# Mutations in a minibinder against an ABM domain-containing protein

The starting design is an 86-residue helical minibinder that sits with its fourth and fifth helices against an ABM domain-containing protein from the Terrabacteria group. All structures and outcomes here come from computation, and no affinity has been measured.

Target sequence: MNVMMVRAKVKPESASEAEAATRRMFSALNEARPVGVHYASCKLADGVTFVALVALEDPANNPLPSIPEWVAFQESLEAWRAAPPAFEQLTVVGSYGFF

Starting design: SDKDEVMKLLKKLLSMLKNPEADKEAIKDLMREIIEKAEKAEYFKKRTFLLGPMEIFFENVISEENIDYDSAIRYVSNLLNFPEKH

The predicted pose of the binder on its target:
Amino acid sequence: MNVMMVRAKVKPESASEAEAATRRMFSALNEARPVGVHYASCKLADGVTFVALVALEDPANNPLPSIPEWVAFQESLEAWRAAPPAFEQLTVVGSYGFF
Amino acid sequence: SDKDEVMKLLKKLLSMLKNPEADKEAIKDLMREIIEKAEKAEYFKKRTFLLGPMEIFFENVISEENIDYDSAIRYVSNLLNFPEKH
């Protein structure tokens, strides 16, 4: 299981819109039920920093780009983002209820 | 275009990965070139969901002694699908 952490800070004026778009994108994911991915997005207490975990059962096969709502969300993030996102590969040291 | 240049290199990489005579170090060198070019290409800079994961995947391949060719072929094939459609 390969897990990637994505941290992205959005412009304060875009935070409400970014959160709403995140909720819509996850609604679409819950309907599509893509296989081989575990994905959660959380917002920090500062209201502008989003931290996501994306776990792929096969790191060579990400099913998310085949989902139009995910693509639209990713392309919209460029306009909302205050800085380039940070990507970090994580090593799973334990998991319960996620993956 | 800068997108087309990166796409050309990715297609070359896919071809080399499928060629049993291709040199392993030449494959890794091409991965390094693709990272460098993609970091400068506006198309990929604006699509960090492509760039970030690609950099991590390629660096993992570069860091290991042997290449998992089936995994790399699937990854590069899937990576190419997005820019060809968008």

The binder's fourth helix spans two parts of the target: Phe49 meets the helical residues Trp70 and Gln74, while Pro53 and Ile56 rest on the strand residues Met4 and Phe87. Its fifth helix runs along a target loop containing Asp58 and Ala60. Each variant below mutates the binder and is compared with the parent, the best design up to that point.

## 1. Positions 49 and 83

The first variant changes phenylalanine 49 to tryptophan and proline 83 to leucine. Phe49 lies against target Trp70 and Gln74, while Pro83, in the fifth helix, has no lasting contact with the target. This binder is predicted to bind more strongly than the starting design and becomes the parent.

Trp49 keeps the old contacts and reaches target Glu78, to which the backbone of binder Thr48 now hydrogen bonds. Leu83 stays off the interface. The larger ring probably covers the target helix better, although an indirect effect of replacing proline cannot be excluded.

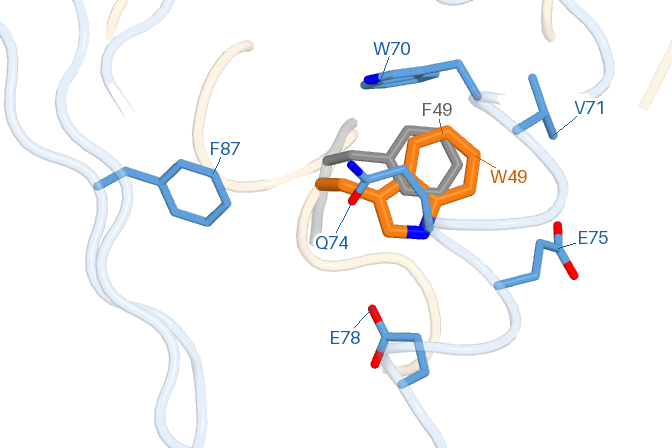
Phenylalanine 49 to tryptophan near target Trp70, Gln74 and Glu78, with the old side chain gray, the new one orange and target residues blue. Dashes in these pictures mark polar contacts in a single prediction; the description keeps to bonds found in a majority of the models.

## 2. Positions 46 and 47

This variant changes lysine 46 to methionine, at the end of the third helix, and arginine 47 to methionine, in the following loop. Both original residues graze target Glu78, and Arg47 also grazes Glu75. Predicted binding is worse than that of the parent, which is kept.

Met46 rests on target Glu78 and Met47 on Gln74, but the backbone hydrogen bond from binder Thr48 disappears. Removing positive charge beside the target's glutamates may cost more than the added packing returns.

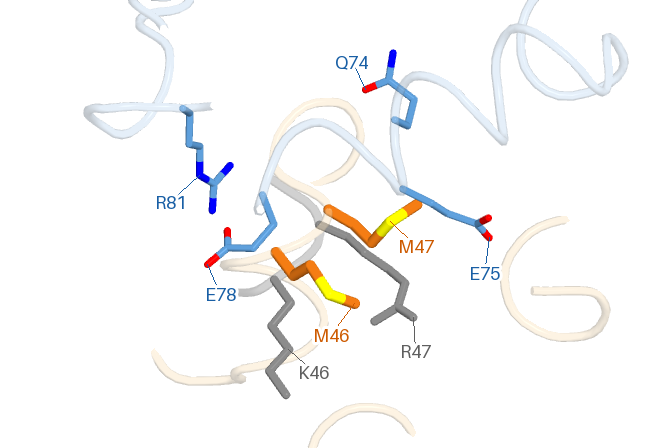
Lysine 46 to methionine and arginine 47 to methionine, with target Gln74, Glu75, Glu78 and Arg81.

## 3. Positions 57 and 82

The mutations are phenylalanine 57 to serine and phenylalanine 82 to tyrosine. In the fourth helix, Phe57 covers target Pro59 and Ala60; in the fifth, Phe82 touches target Pro65. The calculations indicate that the pair strongly disfavors complex formation, and it is dropped.

Ser57 makes no lasting contact, whereas Tyr82 still meets Pro65. Losing the ring over the target loop is a plausible cause, but the added hydroxyl at 82 may also contribute.

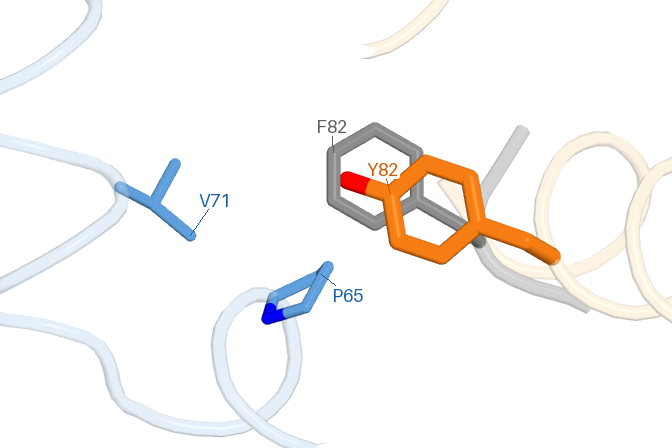
Phenylalanine 82 to tyrosine, with target Pro65 and Val71.

## 4. Positions 57 and 75

Here the mutations are phenylalanine 57 to leucine and tyrosine 75 to histidine. Phe57 touches target Pro59 and Ala60, and Tyr75 meets Ala60 from the fifth helix. When both are introduced, modelled binding is greatly weakened, so the parent stands.

Leu57 loses steady contact with the target, and His75 only brushes Pro59. The smaller side chains appear to leave Ala60 poorly covered, suggesting that hydrophobicity alone is insufficient at 57.

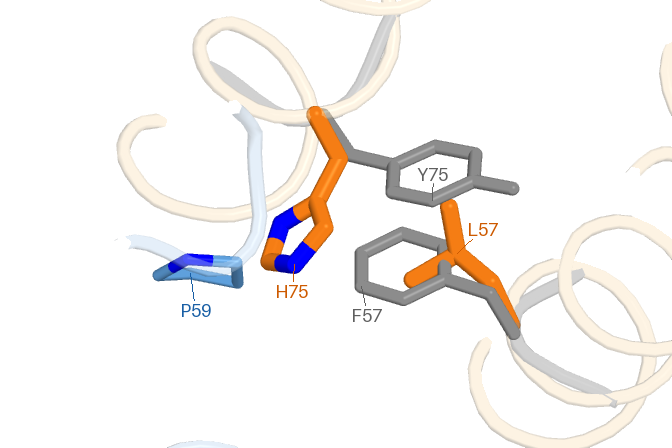
Tyrosine 75 to histidine and phenylalanine 57 to leucine near target Pro59, with the old binder laid onto the new pose.

## 5. Positions 60 and 82

The next variant changes asparagine 60 to aspartate and phenylalanine 82 to aspartate. Asn60, in the fourth helix, hydrogen bonds to target Gln89, and Phe82 lies against target Pro65. This binder is expected to bind far more weakly than the parent and is set aside.

It cannot be placed reliably on the target, so its contacts are unknown. Aspartate lacks asparagine's side-chain hydrogen bond donor, and at 82 it brings charge to a nonpolar patch; either could be responsible.

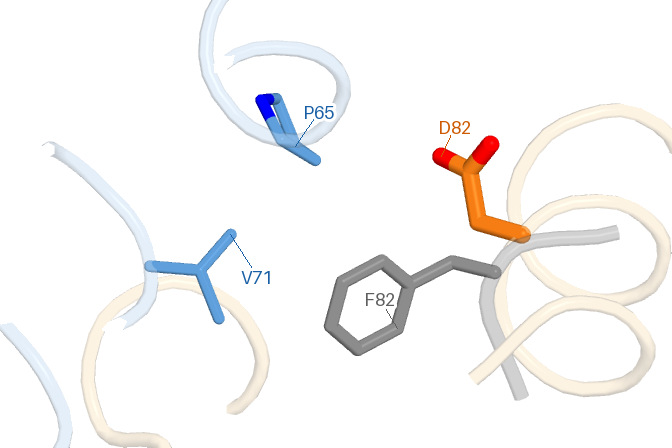
Phenylalanine 82 to aspartate, with target Pro65 and Val71.

## 6. Positions 49 and 52

This variant changes tryptophan 49 to tyrosine and glycine 52 to phenylalanine, both in the fourth helix. Trp49 touches target Trp70, Gln74 and Glu78, while Gly52 hardly reaches target Phe87. Computed binding is better than that of the parent, and both mutations are carried forward.

Tyr49 keeps Trp70 and Gln74 and now lies against target Glu75, with which it forms a hydrogen bond. Phe52 covers target Pro85 and Phe87. The new polar contact and the added nonpolar surface are both plausible sources of the gain.

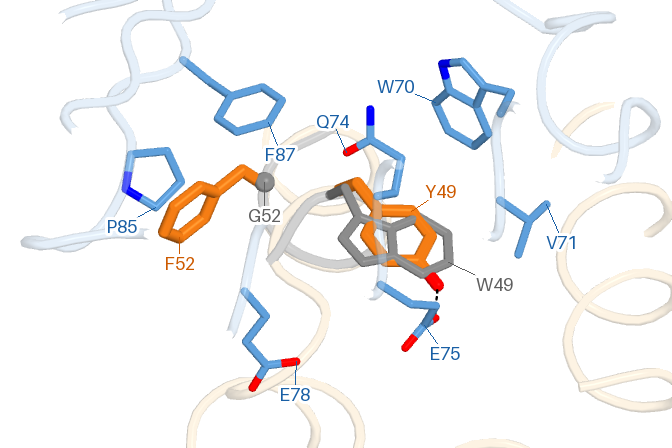
Tryptophan 49 to tyrosine and glycine 52 to phenylalanine, with target Trp70, Gln74, Glu75, Pro85 and Phe87.

## 7. Positions 52 and 74

The mutations are phenylalanine 52 to aspartate and arginine 74 to asparagine. Phe52 rests on target Pro85 and Phe87, and Arg74, in the fifth helix, forms a salt bridge with target Asp58. In the calculations, the pair strongly disfavors complex formation and is not retained.

Asp52 touches only Phe87, and Asn74 merely skims target Ala60 and Asn61. The penalty probably reflects the lost salt bridge, a carboxylate pressed against an aromatic ring, or both.

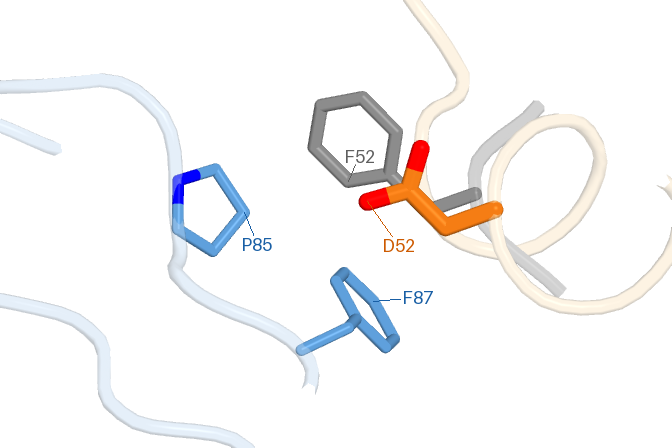
Phenylalanine 52 to aspartate, with target Pro85 and Phe87.

## 8. Positions 46 and 48

This variant changes lysine 46 to valine and threonine 48 to isoleucine. Lys46 grazes target Glu78, and Thr48, at the start of the fourth helix, touches target Pro85. With these mutations, predicted binding is greatly weakened, and the parent remains.

Val46 meets Glu78 and Ile48 reaches both Pro85 and Phe87, but the binder shifts. Target Glu75 loses its salt bridge with binder Arg47 and its hydrogen bond with Tyr49. The extra nonpolar contact seems to come at the expense of these polar anchors.

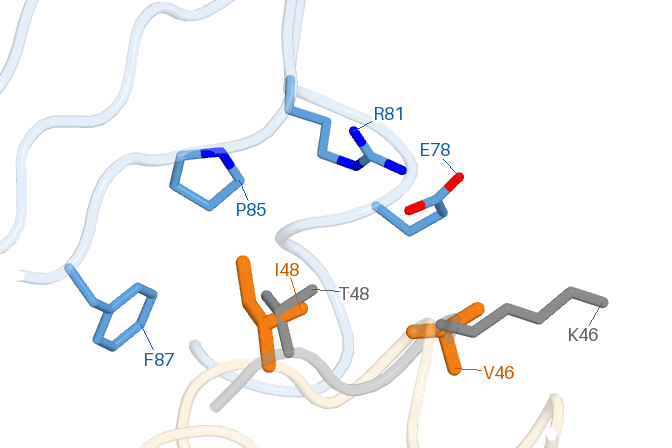
Threonine 48 to isoleucine and lysine 46 to valine, with target Glu78, Arg81, Pro85 and Phe87.

## 9. Positions 46 and 78

The changes here are lysine 46 to arginine and asparagine 78 to leucine. Lys46 lightly touches target Glu78, while Asn78, in the fifth helix, hydrogen bonds to the backbone of target Ala60. This binder is predicted to bind about as strongly as the parent, which is kept.

Arg46 preserves the charge and the light contact. Leu78 rests against target Asn61, and this packing may offset the lost hydrogen bond.

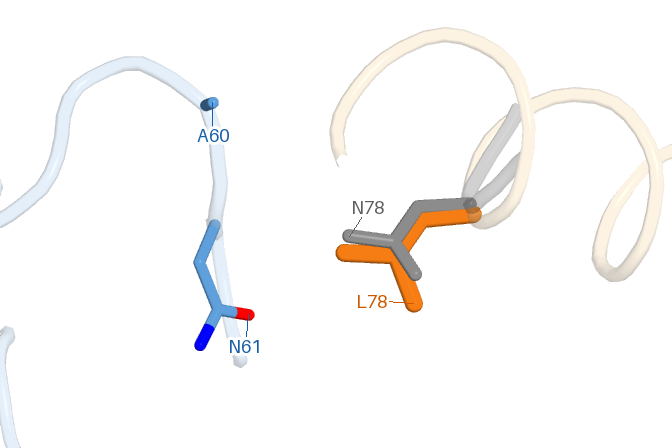
Asparagine 78 to leucine, with target Ala60 and Asn61.

## 10. Positions 60 and 71

This variant changes asparagine 60 to glutamine and serine 71 to tyrosine. Asn60 hydrogen bonds to target Gln89, and Ser71, in the fifth helix, just reaches target Ala60. Modelled binding is far worse than that of the parent, and neither mutation is kept.

Gln60 finds no steady partner. Tyr71 lies on target Pro59 and Ala60, while binder Phe57 loses Ala60. The longer amide may miss the hydrogen bond geometry, and the new ring may crowd Phe57.

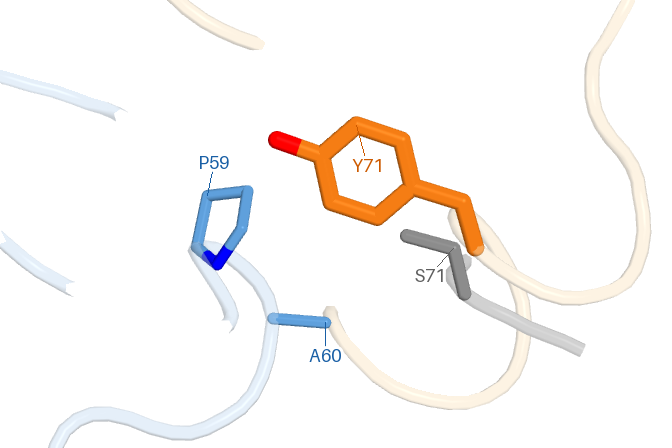
Serine 71 to tyrosine, with target Pro59 and Ala60.

## 11. Positions 52 and 75

The mutations are phenylalanine 52 to tyrosine and tyrosine 75 to phenylalanine. Phe52 covers target Pro85 and Phe87, and Tyr75 touches target Ala60. The calculations indicate that the exchange is roughly neutral toward complex formation, so the parent is unchanged.

Both rings keep their partners, and binder Asn78 gains a hydrogen bond to target Asn61. A hydroxyl appears to matter little at either position.

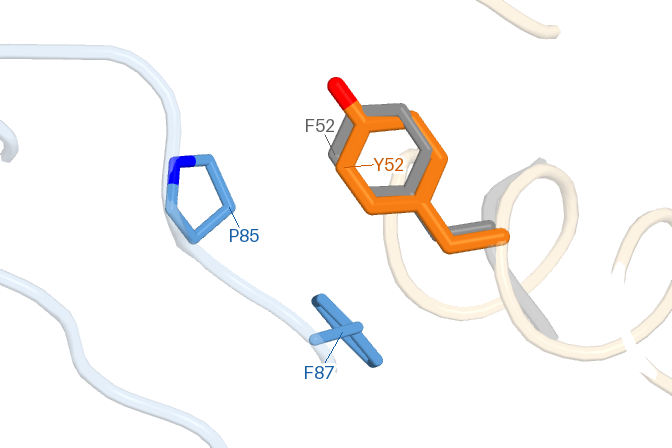
Phenylalanine 52 to tyrosine, with target Pro85 and Phe87.

## 12. Positions 48 and 52

This variant changes threonine 48 to serine and phenylalanine 52 to glycine. Both original residues touch target Pro85, and Phe52 also covers Phe87. When the pair is introduced, predicted binding is essentially unchanged, and the parent is retained.

Gly52 hardly reaches Phe87, but Ser48 keeps Pro85 and hydrogen bonds to target Arg81, and binder Pro53 regains target Met4. These gains may compensate for the missing ring, which is evidently dispensable in this setting.

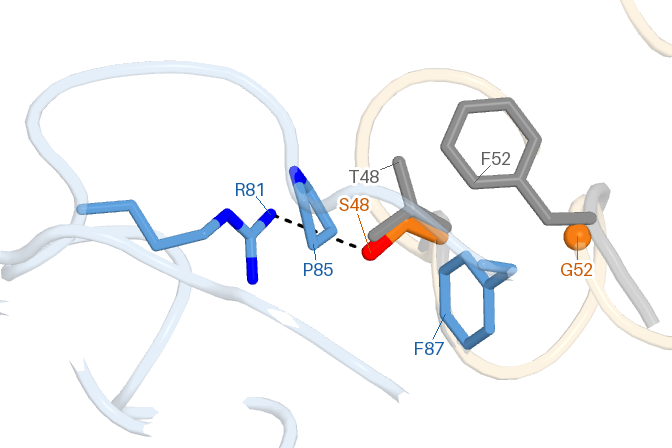
Threonine 48 to serine and phenylalanine 52 to glycine, with target Arg81, Pro85 and Phe87.

## 13. Positions 53 and 75

The next mutations are proline 53 to alanine and tyrosine 75 to valine. Pro53, in the fourth helix, rests on target Phe87, and Tyr75 on target Ala60. This binder is expected to bind far more weakly than the parent and is dropped.

No dependable binding orientation emerges. Valine may be too short to reach the target loop, and replacing proline may alter the helix's shape as well as its contact with Phe87.

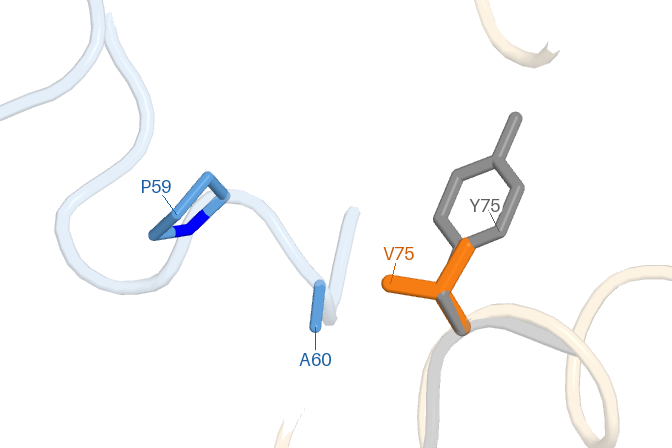
Tyrosine 75 to valine near target Pro59 and Ala60, with the variant laid onto the earlier design's pose.

## 14. Positions 71 and 75

This variant changes serine 71 to isoleucine and tyrosine 75 to tryptophan. Ser71 grazes target Ala60, and Tyr75 lies against it. Computed binding is far worse than that of the parent, which stays in place.

Ile71 meets target Pro59 and Trp75 keeps Ala60, but binder residues 48, 49 and 53 lose contact with target Pro85, Glu75 and Phe87, respectively. Extra bulk at the loop may lever the fourth helix out of position.

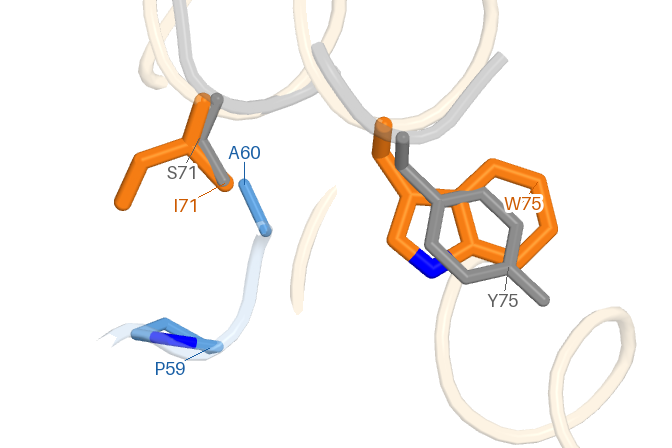
Tyrosine 75 to tryptophan and serine 71 to isoleucine, with target Pro59 and Ala60.

## 15. Positions 48 and 86

The mutations are threonine 48 to proline and histidine 86 to tyrosine. Thr48 touches target Pro85, and His86, the binder's last residue, brushes target Val71. The calculations indicate that the pair favors complex formation, and this variant becomes the parent.

Pro48 rests against target Arg81 and Pro85, and Tyr86 settles on Val71, although binder Phe52 loses Pro85. Proline is well suited to a helix's first turn, and tyrosine offers valine a larger nonpolar face; either may account for the gain.

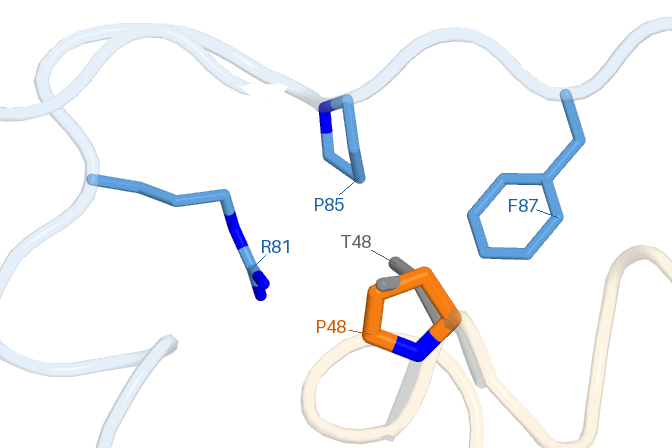
Threonine 48 to proline, with target Arg81, Pro85 and Phe87.

## 16. Positions 52 and 71

This variant changes phenylalanine 52 to tryptophan and serine 71 to phenylalanine. Phe52 lies on target Phe87, while Ser71 has only marginal contact with target Ala60. With both in place, modelled binding is greatly weakened, so the parent is kept.

The binder has no well-defined placement. Every enlargement tried at 71 accompanies a large predicted loss, which suggests limited room there, although Trp52 may also be too bulky.

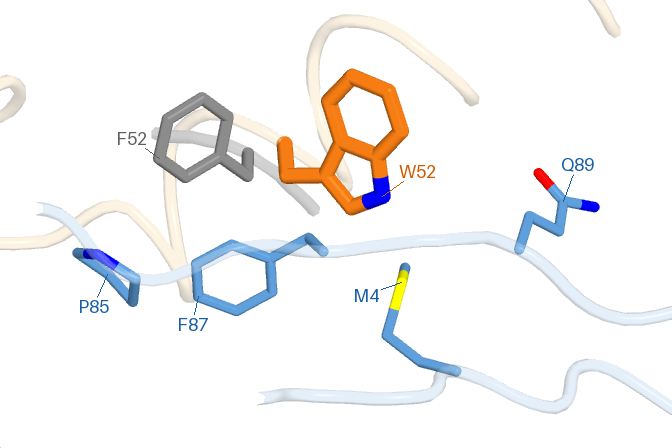
Phenylalanine 52 to tryptophan, with target Met4, Pro85, Phe87 and Gln89.

## 17. Positions 46 and 82

The changes are lysine 46 to leucine and phenylalanine 82 to tyrosine. Lys46 grazes target Glu78 and Arg81, and Phe82 covers target Pro65 and Val71. This binder is predicted to bind far more weakly than the parent and is set aside.

Leu46 rests on Glu78, Tyr82 loses Val71, and binder Tyr49 no longer lies against target Glu75. Both uncharged residues at 46 and tyrosine at 82 appear in earlier losses, so the missing charge and the added hydroxyl are each suspect.

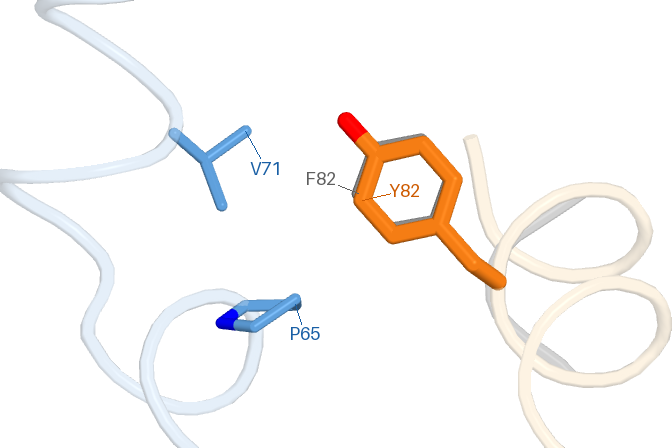
Phenylalanine 82 to tyrosine, with target Pro65 and Val71.

## 18. Positions 47 and 74

This variant changes arginine 47 to asparagine and arginine 74 to threonine. Arg47 forms a salt bridge with target Glu75, while Arg74 pairs with target Asp58 and touches Ala60. Predicted binding is far worse than that of the parent, and the mutations are discarded.

The modelled position of the binder is too uncertain to assign contacts. Neither short, neutral side chain can form a salt bridge, which probably leaves both ends of the interface poorly anchored.

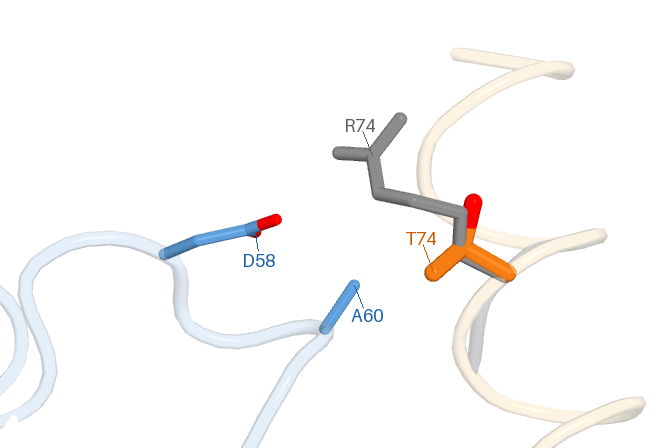
Arginine 74 to threonine near target Asp58 and Ala60, with the variant laid onto the earlier design's pose.

## The final design

The best design is variant 15, which carries Pro48, Tyr49, Phe52, Leu83 and Tyr86. Its predicted binding is far better than that of the starting design, and its interface is modelled with confidence.

Final design: SDKDEVMKLLKKLLSMLKNPEADKEAIKDLMREIIEKAEKAEYFKKRPYLLFPMEIFFENVISEENIDYDSAIRYVSNLLNFLEKY

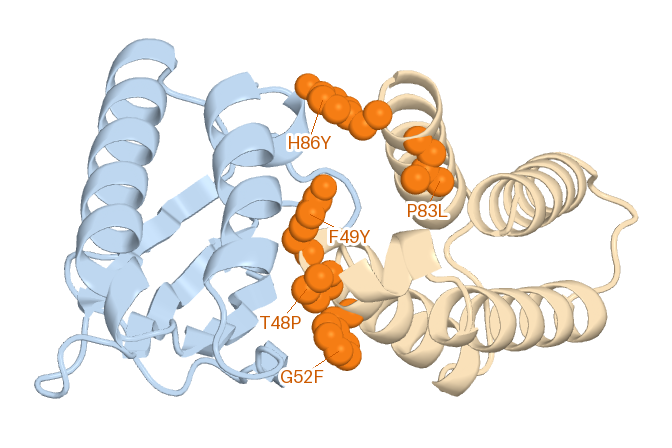
The whole final complex, with the target pale blue, the binder pale orange and side chains that differ from the start as orange spheres.

## What the target wants from a binder

Because every variant pairs mutations, individual preferences remain inferences. Along the target helix, the predictions favor positive charge at binder positions 46 and 47, with Arg47 paired to target Glu75, and a tyrosine at 49 that lies on target Trp70 and Gln74 and hydrogen bonds to Glu75. Phe82 and Tyr86 supply nonpolar cover for target Pro65 and Val71.

Toward the target's strands, they favor a compact residue at 48, particularly proline, together with Pro53 against target Phe87 and Asn60 bonded to target Gln89. Ile56, never varied, touches target Met4 and Gln89. Position 52 accepts phenylalanine or tyrosine, and glycine when paired with Ser48.

At the target loop, they favor Arg74 against Asp58, with phenylalanine at binder position 57 and tyrosine or phenylalanine at 75 around target Ala60. Binder position 71 is best left small, while 78 tolerates asparagine or leucine.

The predictions argue against removing the charges at 46, 47 and 74, shrinking the rings at 57 and 75, adding bulk at 71 or 75, and placing polar groups at 82 or aspartate at 52. They favor added packing only where it leaves the salt bridges and the existing fit intact.